A cysteine, set in a short loop between a glutamate and a proline, marks one end of the binding site on the DUF7674 domain-containing protein from Sphingobacterium nematocida. The rest of the site is largely helical, with hydrophobic side chains flanked by lysines and arginines.

The target sequence was: MGTVKMETKIKNTLMQWIPGIQPASEDESDYDLLRRLACSCMDRIHIGTDEDLQWVEDIGKVVNLLYQSGNRYTKNAIENEFLSELIREECPASLKLHMALLPRELRKEYLKVILEN

The starting design, a 64-residue minibinder, was: PSAASRASWRLLKRLLRRAFEEIMAEAEANGEESEEAEDEAMEKIMEIVIRVLAELEEEEEEEQ

Predicted complex (target, then binder):
């Protein structure tokens, strides 16, 4: 029996909705992919053009779609990797910006992660 | 982030945790269902965050 190619719901959704997104390697986990995506968002925010911020807002919509439709594993991956990476700046100014860029539903989860950490 | 920024961050988190606990305790005293109470509490926390951040920006402007 050859290698069974099964992509996770996380990878399938991200690759479907985010142009150009690919795992860094065949072995990249869902967790690592989500953390890397959050890092890309933070990089775009640092650059700060309207186009970069729009990209971040769109990523937030895709991650929110995945979160709302996902099982506990998917929700945990987003909470522990994507949301937690955004919080690592530990800066009130970043909090305001992140809340403005994230969909309302994901804002609640973002704040819950802040409170739990 | 600066040392002052991290201190402000930790203070903000402590403030929000305290507010959340107080809101949840009041909801429990009123017999509200836990899941609905938590949802309402997070709405209030979001409003508090907006207000606190606005106040911090005003204080920075006045110090100039």

The binder's first helix lay against the target's Cys91 loop and Leu115, while its second ran past the target's Leu111 and offered acidic side chains to the basic ones nearby. Every structure and binding effect described here came from computation, and none was measured. Mutations always refer to the binder.

The first mutant carried p.Ser5Asp, in the first helix, where serine had only grazed the target's Glu90, Cys91 and Pro92. When binding was modelled, the result was a gain over the starting design. Asp5 packed against Cys91, although the binder's Leu53 lost touch with the target's Leu95. The larger side chain may have reached the loop more easily, and the mutation was kept.

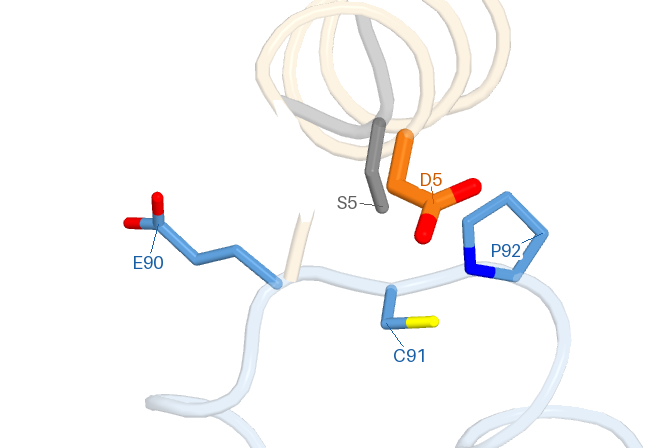
Close-up of p.Ser5Asp, with the old side chain in gray, the new one in orange and the target's Glu90, Cys91 and Pro92 in blue. Each close-up shows one of several predicted models, with close polar atoms joined by dashes; only those that persist from model to model count as bonds in the text.

The next mutant combined p.Asp5Ile with p.Met46Ile. Asp5 had rested on the target's Cys91, and Met46, in the second helix, on Arg104, Arg107, Lys108 and Leu111. With both changes, predicted affinity decreased sharply. No reliable bound arrangement emerged. Isoleucine branches close to the backbone and might have lacked methionine's reach, but either mutation could have been responsible.

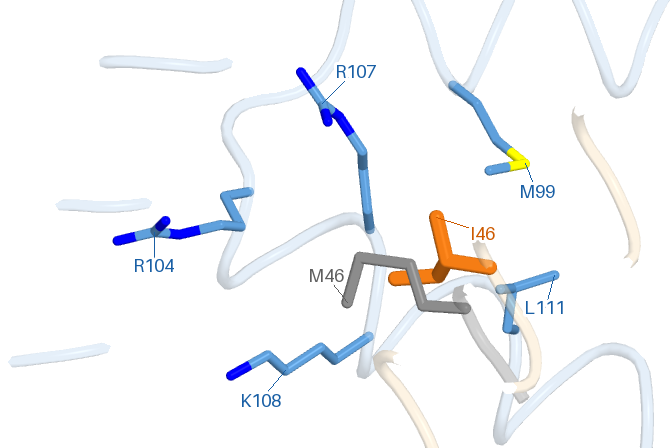
Close-up of p.Met46Ile with the target's Met99, Arg104, Arg107, Lys108 and Leu111.

In the second helix, p.Val49Asn replaced a valine that had packed against the target's Leu95 and Leu111. This binder was predicted to underperform the best design so far by a wide margin. It could not be placed on the target with confidence. In this sequence context, a polar amide may have been hard to accommodate beside the leucines.

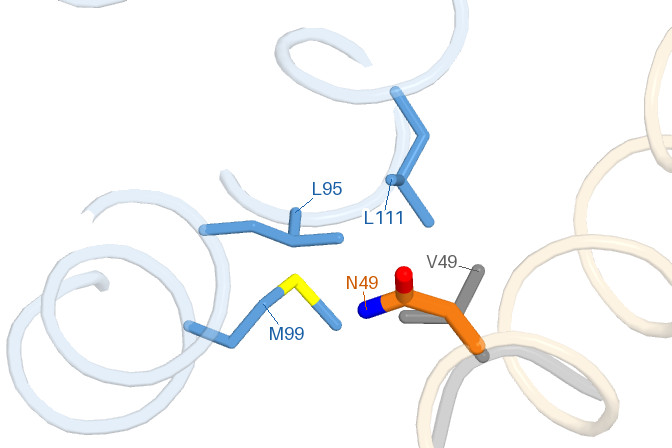
Close-up of p.Val49Asn, overlaid on the earlier design's pose, with the target's Leu95, Met99 and Leu111.

Further along that helix, p.Ala54Asp changed an alanine with no consistent target contact. Against the best design so far, the mutant lost on predicted affinity. Asp54 formed a salt bridge with the target's Lys96, and packing was added at Lys112 and Pro92. However, the binder's Lys13 lost its hydrogen bond to Asn117, Asp39 its salt bridge to Lys108, and Val49 its contact with Leu111. The new charge pair apparently cost more elsewhere than it gave.

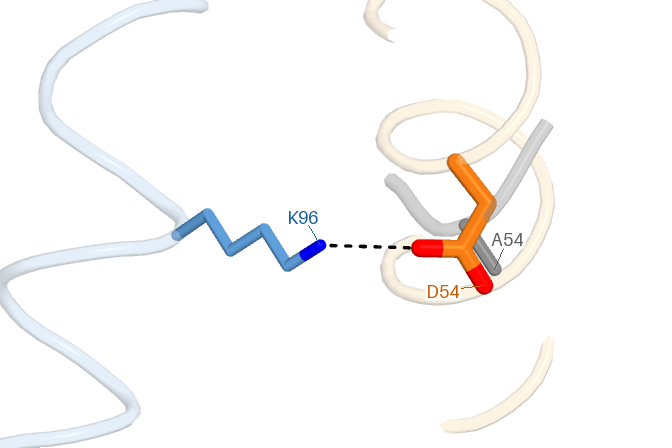
Close-up of p.Ala54Asp with the target's Lys96.

The mutation p.Ile45Val shortened a second-helix residue that had just brushed the target's Leu111. Computed affinity was lower than that of the best design so far. Val45 made no lasting target contact, suggesting that the missing methylene group had helped, either at Leu111 or within the binder.

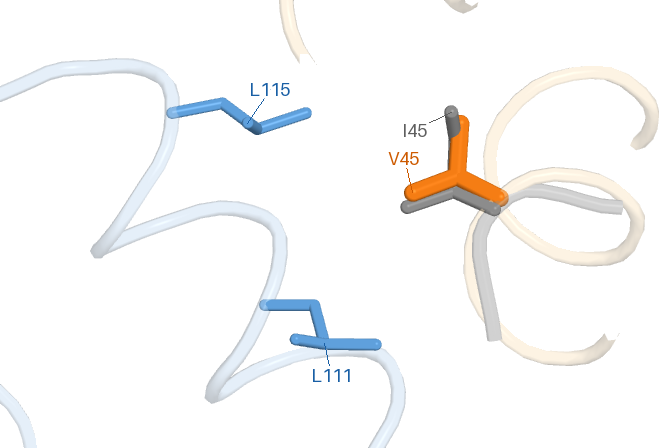
Close-up of p.Ile45Val with the target's Leu111 and Leu115.

Next, p.Leu16Arg was paired with p.Glu43Gln. Leu16, in the first helix, had lightly touched the target's Leu115, while Glu43, in the second, had formed salt bridges with Arg104 and Lys108. Modelled binding showed a large loss relative to the best design so far. No dependable complex was obtained. Adding a charge near a leucine and removing one from a basic patch were both plausible causes, and they could not be separated.

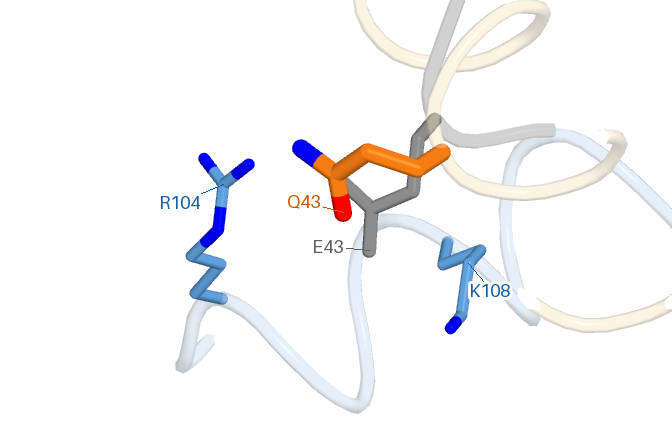
Close-up of p.Glu43Gln, overlaid on the earlier design's pose, with the target's Arg104 and Lys108.

With p.Leu12Asn, the change fell on a first-helix leucine that had barely met the target's Leu95. Affinity was predicted to decrease steeply. Asn12 had no stable partner on the target. The binder's Pro1 picked up Cys91, but Asp5 left it, and the Lys13 hydrogen bond and Asp39 salt bridge disappeared. Such scattered changes suggested that the leucine had helped seat the helices.

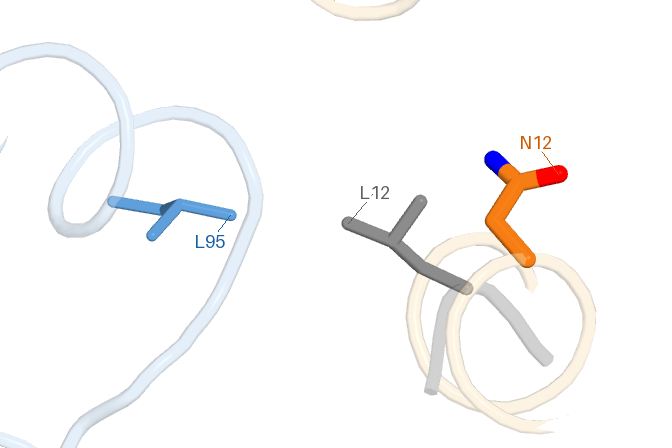
Close-up of p.Leu12Asn with the target's Leu95.

The same leucine, at the edge of the target's Leu95, was then changed by p.Leu12Met. In the calculations, this binder roughly matched the best design so far. Met12 packed against Leu95, so a flexible hydrophobic side chain seemed an adequate substitute. Closer contact brought no clear benefit, and leucine stayed.

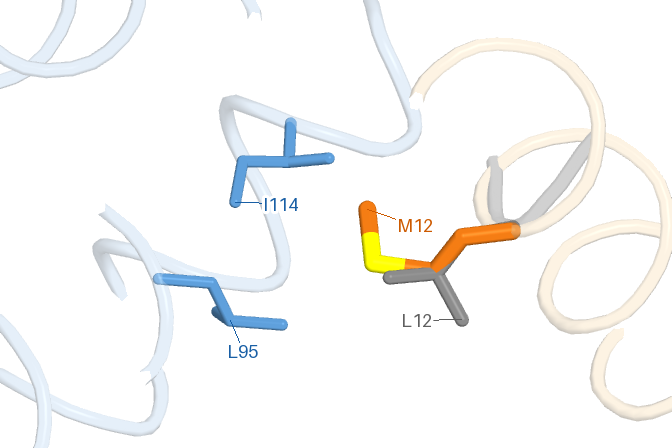
Close-up of p.Leu12Met with the target's Leu95 and Ile114.

Another mutant, p.Leu12Lys, put a charge in place of that light contact with the target's Leu95. Against the best design so far, it lost heavily on computed affinity. Its placement on the target was uncertain. Lysine is long and flexible like methionine, so the series pointed to a need for hydrophobic character at position 12.

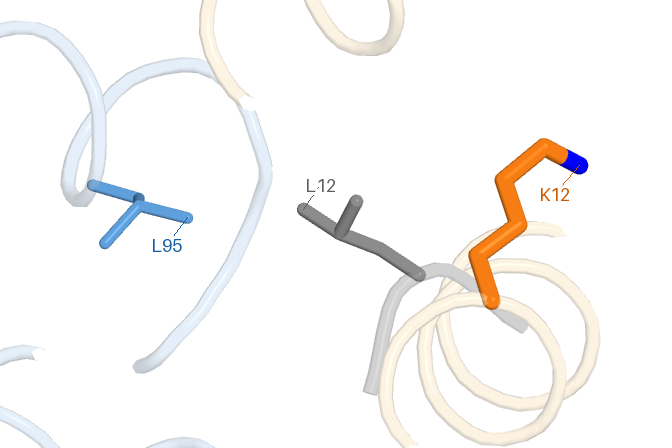
Close-up of p.Leu12Lys with the target's Leu95.

The mutations p.Trp9Tyr and p.Glu43Asp came together. Trp9, in the first helix, had spanned the target's Glu90, Cys91, Pro92, Leu95 and Ile114, and Glu43 had paired with Arg104 and Lys108. Predicted affinity was higher than that of the best design so far. Tyr9 packed on Glu90 and Cys91, Asp43 kept the salt bridge to Lys108, and the binder's Pro1 gained contact with Glu89 and Cys91. The smaller side chains may have let the binder settle closer to the loop. Neither could be credited alone, and both were carried forward.

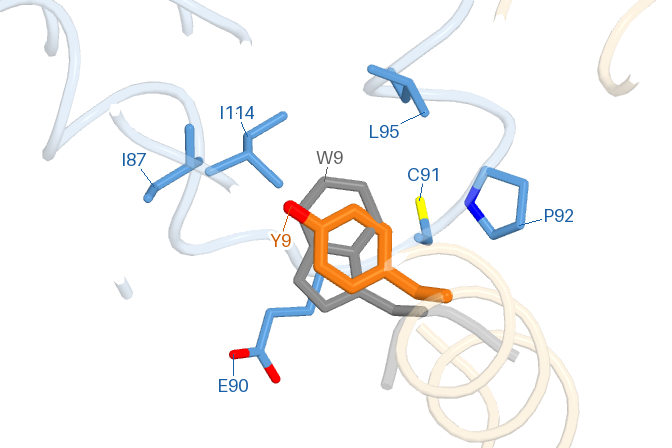
Close-up of p.Trp9Tyr with the target's Ile87, Glu90, Cys91, Pro92, Leu95 and Ile114.

On this new background, p.Lys13Asn altered a first-helix lysine that had packed on the target's Ile114 and Asn117 and hydrogen-bonded to the Asn117 backbone. The modelled result was a large loss of binding. Asn13 only skimmed Ile114 and Leu115, and the binder's Arg17 stopped packing on Leu115. Asparagine was probably too short to supply both lysine's greasy stem and its distant hydrogen-bond donor.

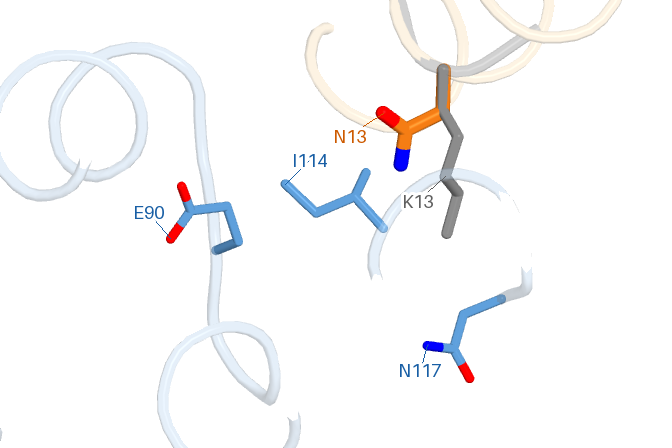
Close-up of p.Lys13Asn with the target's Glu90, Ile114 and Asn117.

Then p.Leu16Pro replaced a leucine that by now packed against the target's Leu115. Expected affinity fell far below that of the best design so far. No trustworthy bound structure resulted. Proline lacks the backbone NH needed for helical hydrogen bonding, so it probably distorted the first helix.

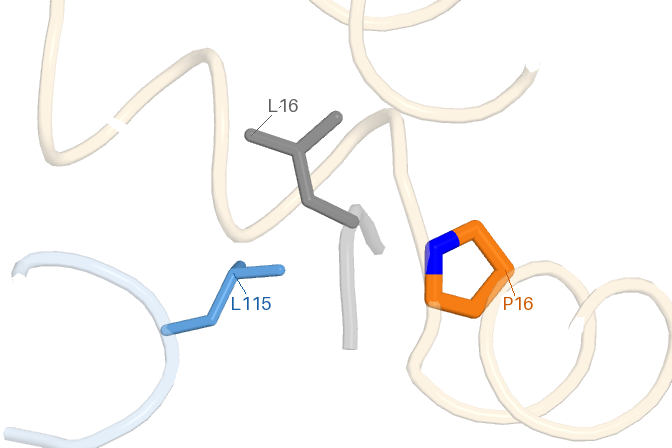
Close-up of p.Leu16Pro, overlaid on the earlier design's pose, with the target's Leu115.

The mutation p.Val49Asn was then revisited, now alongside Tyr9 and Asp43, with the valine packing only on the target's Leu111. This binder was predicted to outperform the best design so far, and the mutation was kept. Asn49 still packed on Leu111, and the binder's Ser8 and Leu53 gained contact with Pro92. Meanwhile Leu16 left Leu115, and Arg17 lost its hydrogen bond to Asn117. The contacts did not fully explain the reversal, though a shifted fit may have made room for the amide. The same mutation can fare very differently once other positions change.

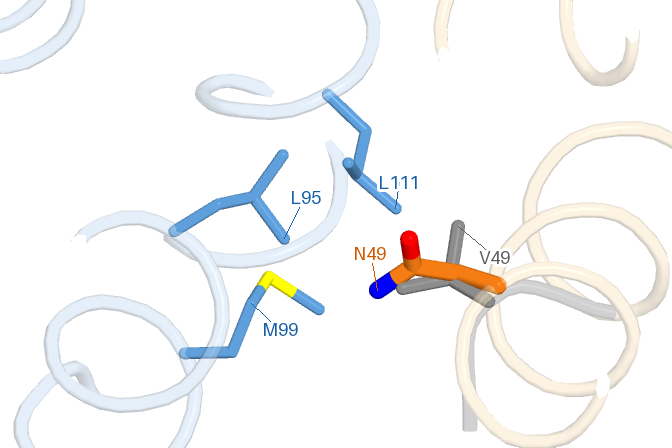
Close-up of p.Val49Asn with the target's Leu95, Met99 and Leu111.

In the second helix, p.Glu38Leu removed a glutamate that had both packed against the target's Lys112 and formed a salt bridge with it. The mutant approximately tied with the best design so far on predicted affinity. Leu38 preserved the packing, which suggested that contact with the lysine's stem could suffice. Glutamate was retained.

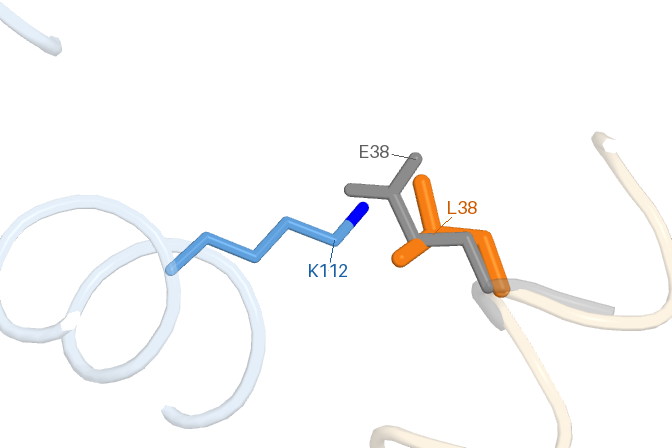
Close-up of p.Glu38Leu with the target's Lys112.

One turn along, p.Met42Leu changed a methionine nestled among the target's Lys108, Leu111, Lys112 and Leu115. Computed affinity was much lower than that of the best design so far. Leu42 kept the lysines but lost both leucines, and the binder's Asn49 also left Leu111. Methionine's slender, unbranched chain probably reached a hydrophobic floor that leucine could not.

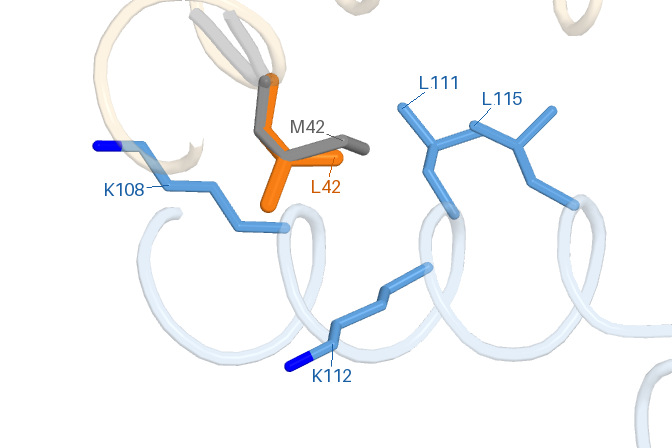
Close-up of p.Met42Leu with the target's Lys108, Leu111, Lys112 and Leu115.

The following mutant joined p.Met42Leu to p.Met46Leu. Met42 had the contacts just described, and Met46 had lain against the target's Arg104, Arg107, Lys108 and Leu111. Modelled binding again showed a large loss. Leu42 and Asn49 gave up the same contacts as before, while Leu46 exchanged Arg104 for Met99. Because p.Met42Leu had been so costly alone, this showed only that p.Met46Leu did not rescue it.

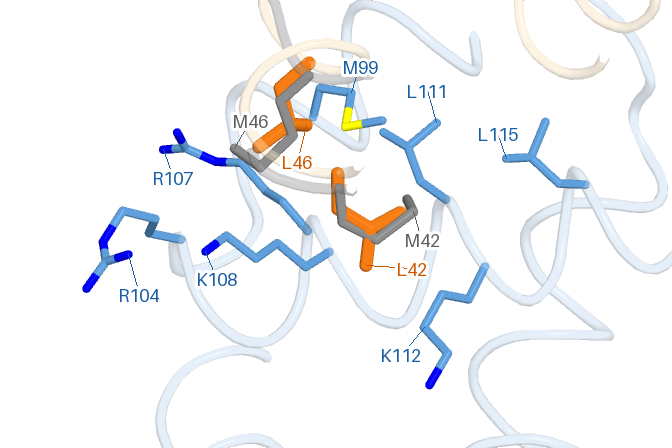
Close-up of p.Met42Leu and p.Met46Leu with the target's Met99, Arg104, Arg107, Lys108, Leu111, Lys112 and Leu115.

The mutation p.Asp39Ser replaced a second-helix aspartate that had formed a salt bridge with the target's Lys108. Affinity was predicted to stay about where it was. Ser39 hydrogen-bonded to the same lysine, and the binder's Leu16 regained Leu115. With Asp43 still available to pair with Lys108, a neutral partner may have been enough. The mutation was not adopted.

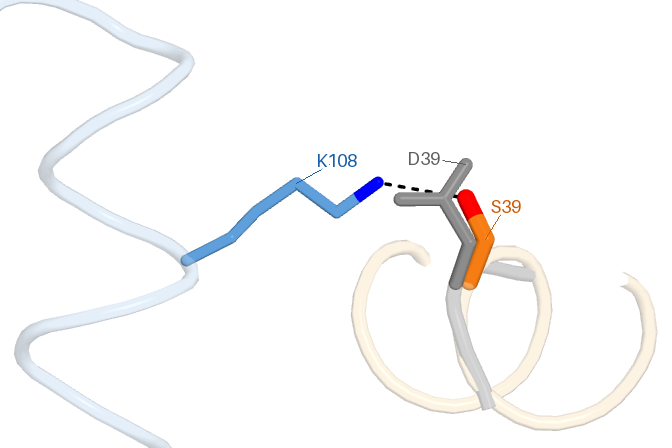
Close-up of p.Asp39Ser with the target's Lys108.

The best design overall thus carried p.Ser5Asp, p.Trp9Tyr, p.Glu43Asp and p.Val49Asn. It was predicted to bind far better than the starting design, with a confidently modelled interface.

Its sequence was: PSAADRASYRLLKRLLRRAFEEIMAEAEANGEESEEAEDEAMDKIMEINIRVLAELEEEEEEEQ

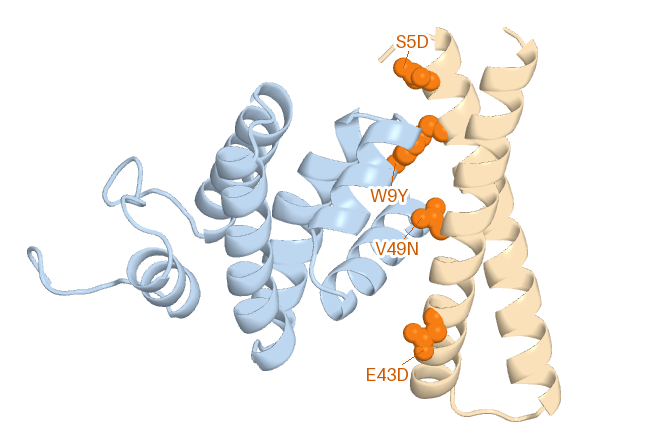
The whole final complex, with the target in pale blue, the binder in pale orange and the side chains that differ from the start as orange spheres.

Taken together, the predictions favored a binder that covered the target's Leu95, Leu111 and Leu115 with well-fitted hydrophobic side chains. That meant methionine at binder position 42, leucine or methionine at 12, and isoleucine over valine at 45. Met46 and Phe20 also packed here, though neither was tested alone. The target's Ile114 and Asn117 were best served by the long lysine at 13, and its Cys91 loop by aspartate at 5 and by tyrosine at 9, the latter assessed only together with Asp43. Asparagine at 49 was favored only after that pair was in place.

Around the rim, acidic binder residues faced the target's Lys96, Lys108 and Lys112, although the charges at 38 and 39 were individually dispensable. The predictions argued against asparagine or lysine at 12, a short side chain at 13, proline at 16, leucine at 42, and an added aspartate at 54, whose salt bridge came at the expense of existing contacts.